The target is a DUF4258 domain-containing protein from Pseudomonadota.

Target sequence: MNNWVIAGYTCSDHAQKRMQQRGIRKESVEAVLMLGVKRSHQGGDAVAIFVSKRAGGQLVKDRVITPALLERLVNLVVLTAEGIIVTTFPRKGGRLRRGEPA

Starting nanobody, numbered sequentially along the chain: QVQLQESGGGLVQAGGSLRLSCAASGRTSSIELVGWFRQAPGKEREFVAAVLWSSGFSYNADSVKGRFTISRDNAKNTVSLQMNSLKPEDTAVYYCAASLTRRGYRSSYSYWGQGTQVTVSS

Here is the predicted structure of the unmutated complex.
């Protein structure tokens, strides 16, 4: 299988399948990896990366990203480990605990 | 305790090119993003481009996409902005900025250079 490389991260087979199933665009994942904040996931070595609603609003205000891109980012979490995109998942119903950025 | 110094500004004719440089010193290991912003008279300071310090991966504002290239020089703690196909509307003071986070919006940048003037004549 030809694994994608996005923003210097290698995309796992699982993450590629999830992105395809959910219609998640590479450019959305790229934006999250570039502009998202990092949080430890469930206390382990995996790192969740995401753009908060507040940060996303500021990014649009400052014309760093477009409103259309922000609509695709607001619920997108990218899980990484050691330079690998392990999976993507939604931020439904909540936010990451401890130190969620403004 | 990051210091930034811009250089390379000047006067250039429309269609021309200029290369800006930003030298970072101090606690550069803490930097997550280095960006370029610009401010034209009477306008708010606006985003131009940013580069991820650790990897050199970059992102550009739509208005400069395809014309400007931001890059990082690993060995010299410098970031450059290559500006091609310059237009009069690119006239501004250009600022280098550093952020200790990946948030990427203007107020998230904690360290700023003093700015360098770029003037593009028609």

All structures and binding effects here are computed predictions, and none has been measured.

## Step 1

Q: With F57N and G104A, is the nanobody predicted to bind worse than its parent, the best design so far?

A: No, about the same, so the starting design stays. In CDR2, F57 rests against target A7 and E30, whereas N57 hydrogen-bonds to the A7 backbone. In CDR3, A104 only grazes the target, as glycine does. Binder Y59 gains contact with target L35 but loses its hydrogen bond to the V64 backbone, so gains and losses may cancel.

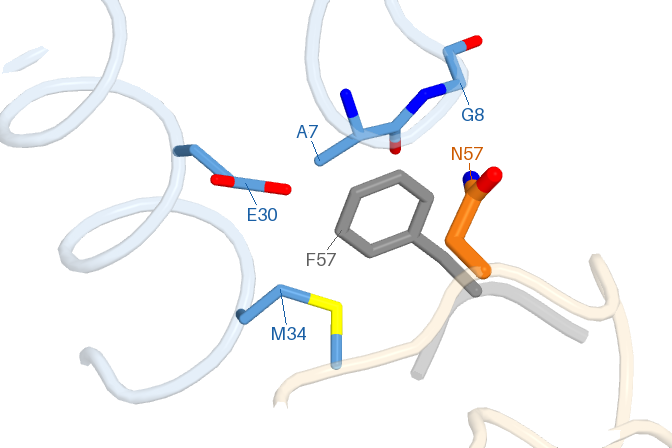
F57N near target A7, G8, E30 and M34, with the old side chain gray, the new one orange and the target's residues blue. Dashes in these pictures mark polar contacts in a single prediction; the text follows the consensus of the predictions, so the two can differ.

## Step 2

Q: What's the verdict on L33M with R106F?

A: Unfavourable, with weaker predicted binding, and both are dropped. In the parent, L33 of CDR1 touches target M34, and R106 of CDR3 makes a backbone hydrogen bond to target D62. Phenylalanine removes a positive charge beside that acid, which could matter, but the variant cannot be placed reliably enough to tell.

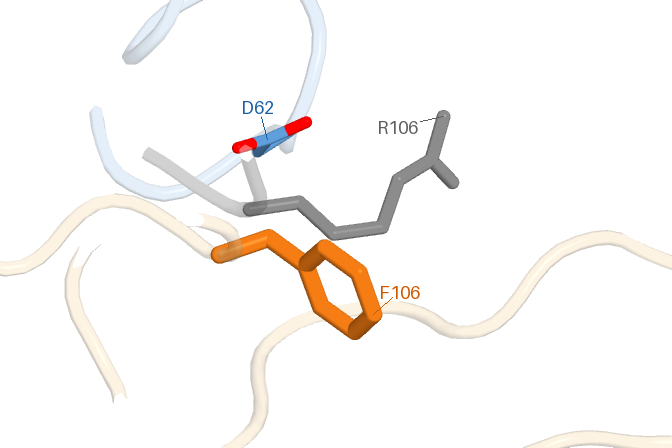
R106F beside target D62.

## Step 3

Q: Is modelled binding worse or better with L52W and R102E?

A: Much worse, so the parent stands. Binder L52 brushes target M34. Binder R102 hydrogen-bonds to the backbone of target L33 and lies against L35 and the like-charged K38. Glutamate might suit K38, but its side chain cannot donate that hydrogen bond, and tryptophan may be too bulky at 52. With no dependable model of the complex, either could be responsible.

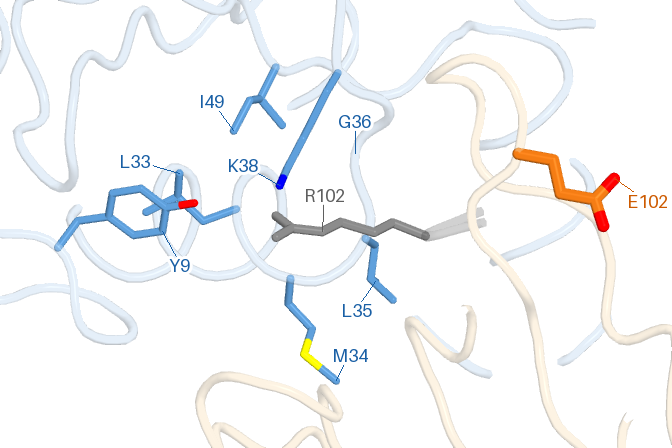
R102E laid onto the parent's pose, near target L33, M34, L35, G36 and K38.

## Step 4

Q: Does the F57R, S58V variant outperform the parent in predicted binding?

A: No, it underperforms badly and is discarded. A flexible cation replaces the ring that meets target A7 and E30, and a branched side chain replaces a serine at the edge of target M34. Arginine could in principle pair with E30, but no convincing bound arrangement emerges.

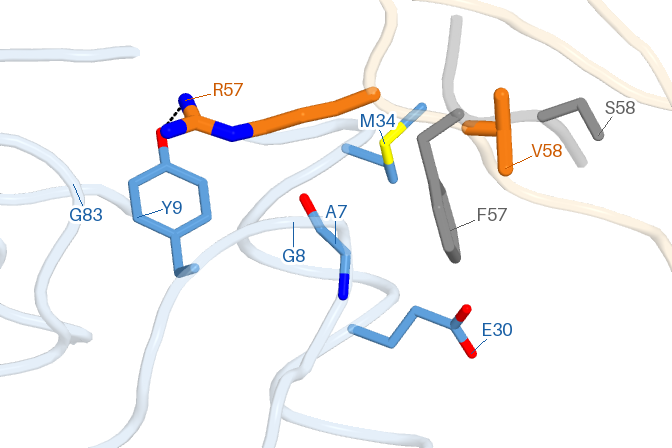
F57R and S58V near target A7, G8, E30 and M34.

## Step 5

Q: Is the nanobody expected to be a worse binder after Y59F and Y105H?

A: Yes, it is, and neither is kept. Binder Y59 sits among target M34, V64 and I65 and hydrogen-bonds to the V64 backbone, while binder Y105 covers target A55, Q58 and L59. The replacements remove a hydroxyl at 59 and shrink the ring at 105. Either might cost, though the new contacts are uncertain.

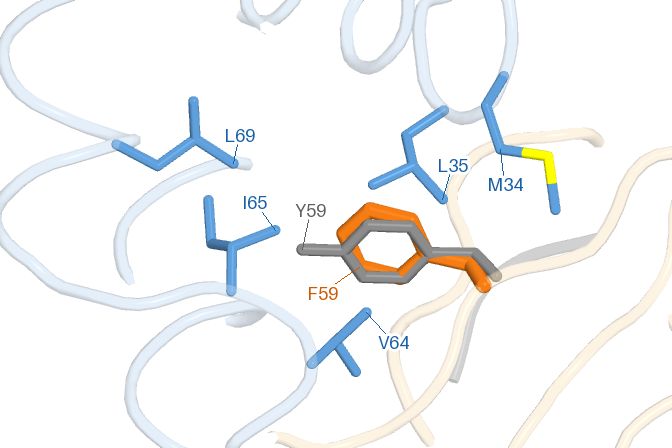
Y59F among target M34, L35, V64, I65 and L69.

## Step 6

Q: What's the verdict on L100S with R102N?

A: Favourable: predicted binding improves, and this becomes the parent. Binder position 100 has no lasting target contact as either residue. N102 gives up arginine's hydrogen bond to target L33 for bonds to the M34 and G36 backbone, and still touches L35. A neutral amide plausibly helps by bonding here without repelling target K38, although the two replacements are not tested apart.

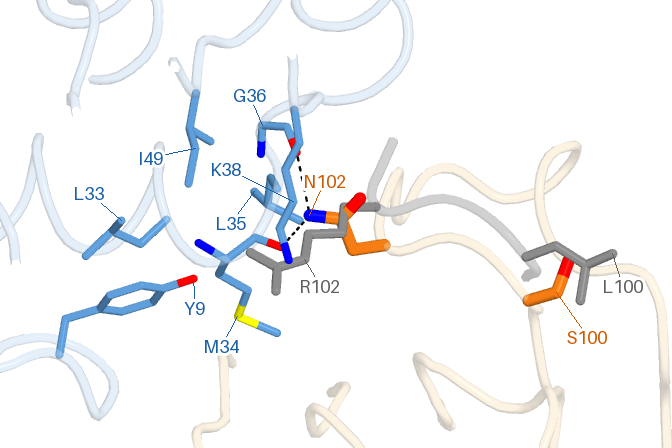
R102N and L100S, with target L33, M34, L35, G36 and K38.

## Step 7

Q: Is predicted binding worse or better with G104F and Y109F?

A: Much better, and both are carried forward. Binder G104 only skims target L35, L59 and V64, whereas F104 settles against M34 and L35. Binder Y59 adds contacts with target A31 and L35, and framework E46 meets target R63, although N102 loses its backbone bonds. Position 109 makes no consistent contact before or after, so a ring covering exposed hydrophobic surface at 104 is the likelier cause.

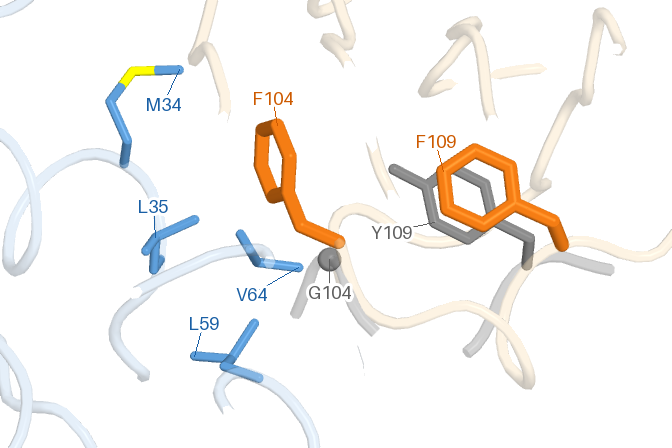
G104F and Y109F, with target M34, L35, L59 and V64.

## Step 8

Q: Does the F104Y, Y105F variant outperform the parent in modelled binding?

A: No, they perform alike, and the parent is retained. Y104 keeps the contacts with target M34 and L35, and F105 keeps Q58 and L59 while adding A55. Binder R103 gains a hydrogen bond to the L35 backbone, and binder R106 loses its salt bridge with target D62. The rings seem to matter more than which one bears a hydroxyl.

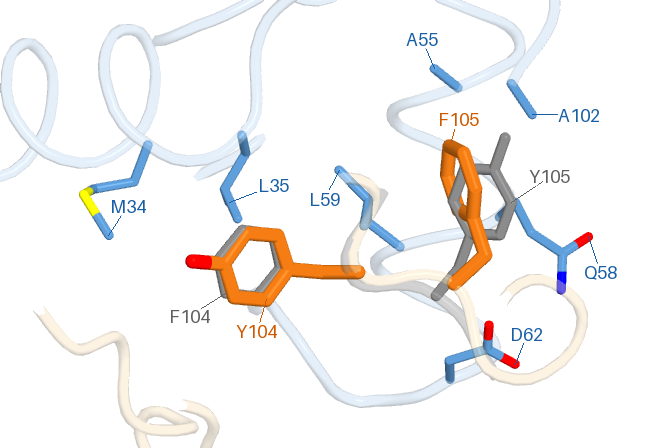
Y105F and F104Y near target M34, L35, A55, Q58 and L59.

## Step 9

Q: Is the nanobody predicted to bind worse after F104V and Y105R?

A: Yes, far worse, so both are rejected. The parent's rings cover target M34 and L35 on one side and Q58 and L59 on the other. Valine has less reach and arginine brings charge, so lost hydrophobic coverage is a reasonable guess, though the variant finds no trustworthy position.

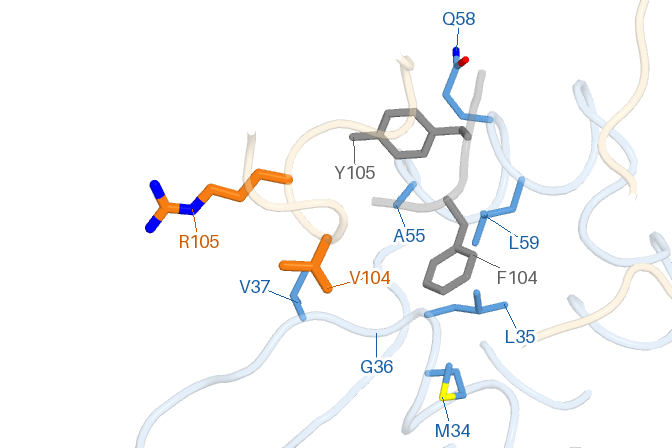
F104V and Y105R laid onto the parent's pose, near target M34, L35, Q58 and L59.

## Step 10

Q: What's the verdict on F57Y with S107P?

A: Strongly unfavourable, with much weaker predicted binding, and the parent stays. Binder F57 now lies against target A7, G8 and M34, and binder S107 is on the fringe of target Q58 and D62. Tyrosine only adds a hydroxyl, whereas proline restricts the backbone and could distort CDR3. The complex is too uncertain to confirm this.

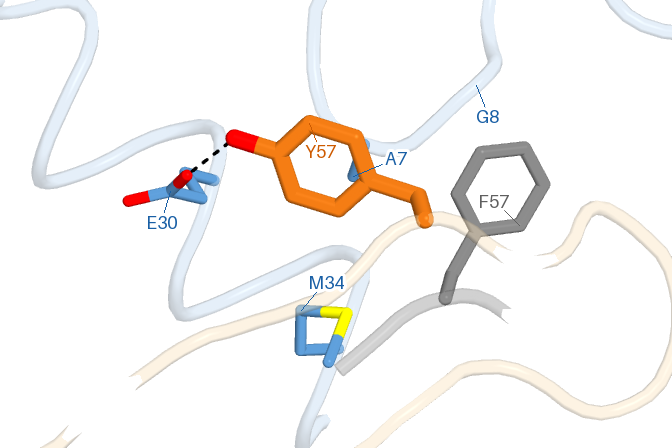
F57Y near target A7, G8, E30 and M34.

## Step 11

Q: Is computed binding worse or better with S58R and R103F?

A: Worse, and neither is adopted. R58 stays as marginal to target M34 as serine is. F103 leans on target V37, which arginine only brushes. However, binder Y59 loses target A31, and R106 loses its salt bridge with target D62. Those losses may outweigh the new hydrophobic contact.

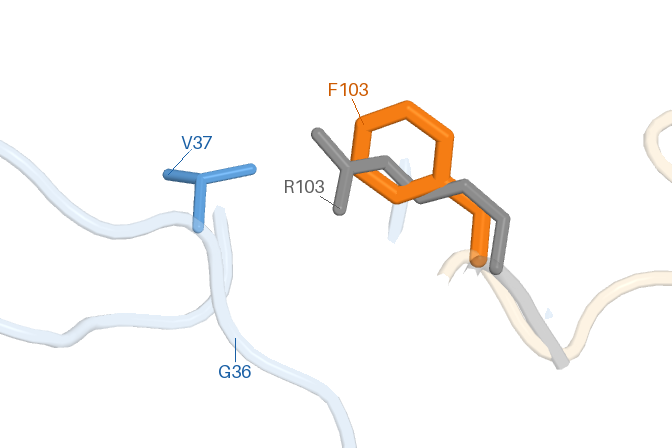
R103F beside target G36 and V37.

## Step 12

Q: Does the F57Q, S107H variant outperform the parent in predicted binding?

A: No, it falls far short and is set aside. Glutamine removes the ring from target A7, G8 and M34, and histidine adds bulk near target Q58 and D62. No reliable complex shows which matters. Asparagine is tolerated at 57 in step 1, on a different parent, so polarity alone is a doubtful explanation.

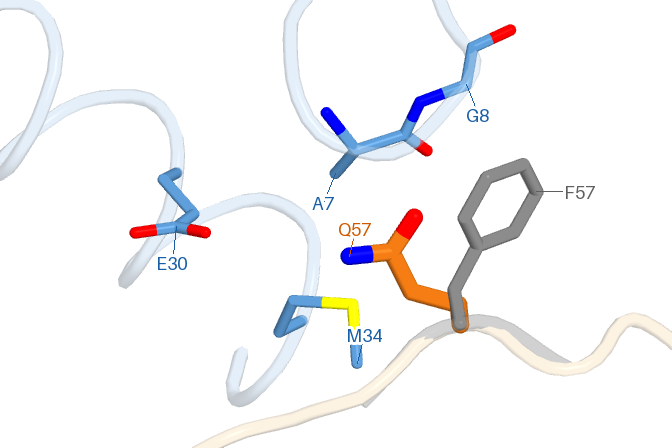
F57Q laid onto the parent's pose, near target A7, G8, E30 and M34.

## Step 13

Q: Is the nanobody expected to bind worse after F57L and Y59R?

A: Yes, much worse, so the parent holds. L57 keeps target A7 but loses G8 and M34. Where Y59 spans target A31, M34, L35, V64 and I65, R59 touches L35 and hydrogen-bonds to the V64 backbone. Binder L52 also leaves M34. The new bond apparently cannot repay so much lost nonpolar contact.

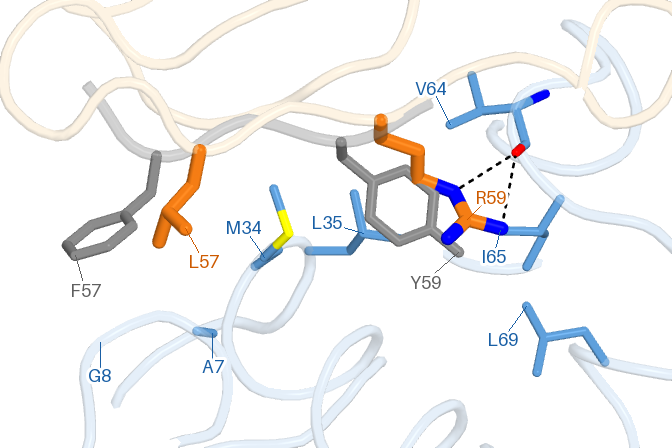
Y59R and F57L near target A7, G8, M34, L35, V64 and I65.

## Step 14

Q: What's the verdict on Y105H with S107V?

A: Very unfavourable: predicted binding drops sharply, and both are discarded. H105 meets target Q58 and L59 just as tyrosine does, V107 loses serine's faint contacts, and the binder's own D62 gains a hydrogen bond to target T66. These small shifts do not explain the drop, though a smaller, more polar ring may cover L59 less well.

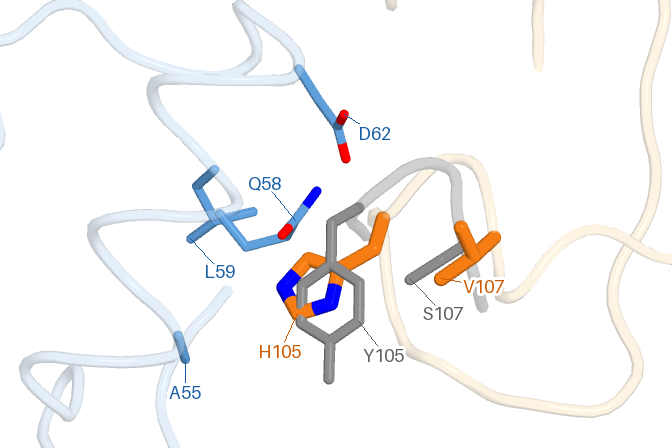
Y105H and S107V near target A55, Q58, L59 and D62.

## Step 15

Q: Is modelled binding worse or better with F57Y and R103T?

A: Neither; it is essentially unchanged, and the parent remains. Y57 preserves the contacts with target A7, G8 and M34, while T103 gives up only a glancing touch on target G36 and V37. Since tyrosine is tolerated here, S107P is the likelier cause of the loss in step 10.

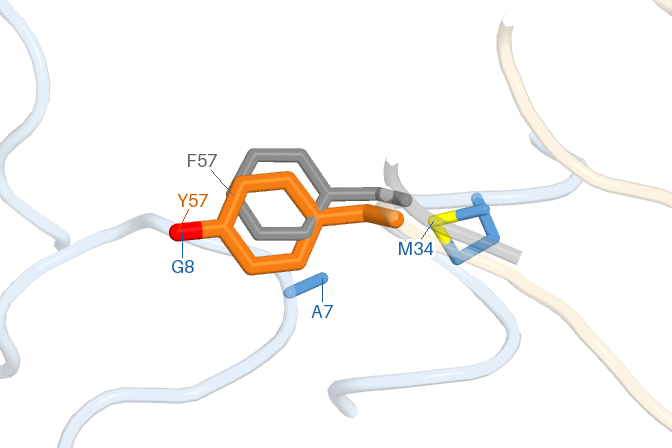
F57Y against target A7, G8 and M34.

## Step 16

Q: Does the F104L, Y105F variant outperform the parent in predicted binding?

A: No, it underperforms by a wide margin and is dropped, with its placement on the target unresolved. It differs from the step 8 variant only in having leucine for tyrosine at 104, which singles out that position. Target M34 and L35 seem to favor a broad, flat ring over a branched hydrophobic side chain.

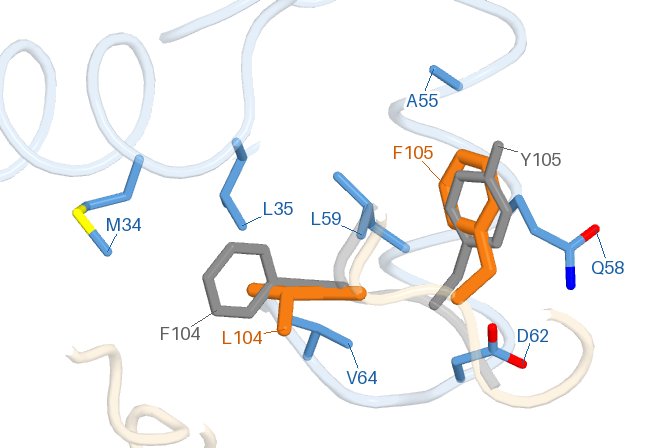
Y105F and F104L near target M34, L35, Q58, L59 and V64.

## Step 17

Q: Is the nanobody predicted to be a worse binder after S58K and Y59M?

A: Yes, far worse, and neither is kept. K58 loses serine's slight touch on target M34, and M59 retains only V64 from tyrosine's broad patch. Binder F57 shifts from target A7 toward E30 and L35, and F104 reaches V64. Framework E46 leaves target R63, and F47 loses its backbone bond with target D62. Methionine probably cannot anchor the interface as the ring does.

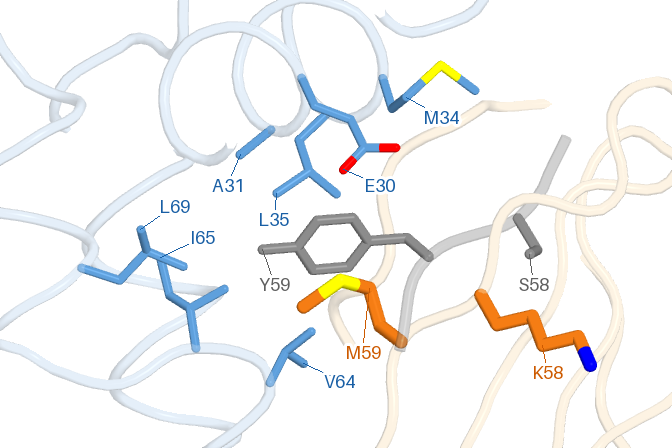
Y59M and S58K near target A31, M34, L35, V64 and I65.

## Step 18

Q: What's the verdict on Y105H with R106Y?

A: Strongly unfavourable, with much weaker predicted binding, so the parent stays. H105 still touches target Q58 and L59. Y106 keeps the backbone hydrogen bond to target D62 and rests against it, but cannot form arginine's salt bridge. That bridge also disappears in step 8 without evident cost, so histidine may share the blame.

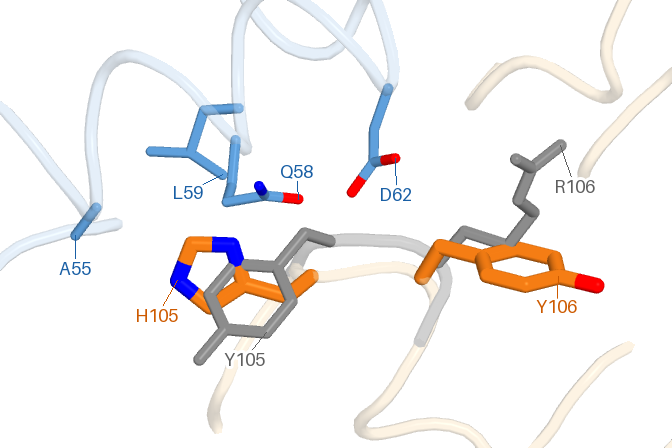
Y105H and R106Y near target A55, Q58, L59 and D62.

## What the predictions favor

The best design comes from step 7 and carries L100S, R102N, G104F and Y109F. Its modelled interface is confident, and it is predicted to bind far better than the start.

Final sequence: QVQLQESGGGLVQAGGSLRLSCAASGRTSSIELVGWFRQAPGKEREFVAAVLWSSGFSYNADSVKGRFTISRDNAKNTVSLQMNSLKPEDTAVYYCAASSTNRFYRSSFSYWGQGTQVTVSS

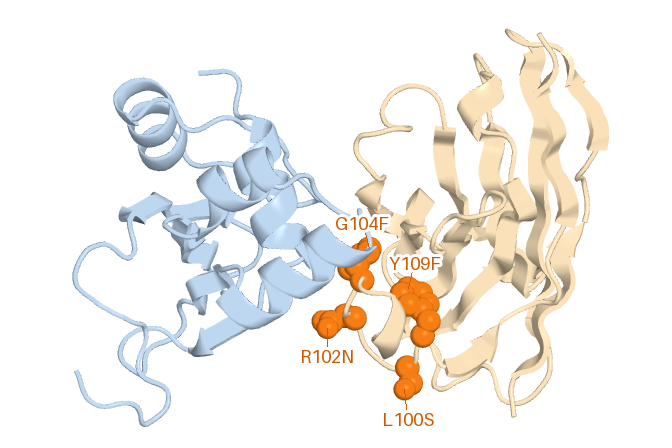
The final complex, with the target pale blue, the binder pale orange and side chains that differ from the start as orange spheres.

The predictions favor aromatic rings around target M34 and L35: phenylalanine or tyrosine at binder 57 and 104, and tyrosine at 59, reaching across to V64 and I65. Tyrosine or phenylalanine at 105 covers target Q58 and L59, and binder L52 and F47 add hydrophobic contact with M34 and V64.

Charges are favored where they have partners, with binder R106 against target D62 and binder E46 against target R63. Near target K38, neutral asparagine at 102 appears preferable to arginine.

The clearest thing to avoid is leucine in place of the ring at 104. Paired replacements also argue, less directly, against valine at 104, nonaromatic residues at 59, histidine or arginine at 105, aromatics at 106, and replacing the small serines at 58 and 107.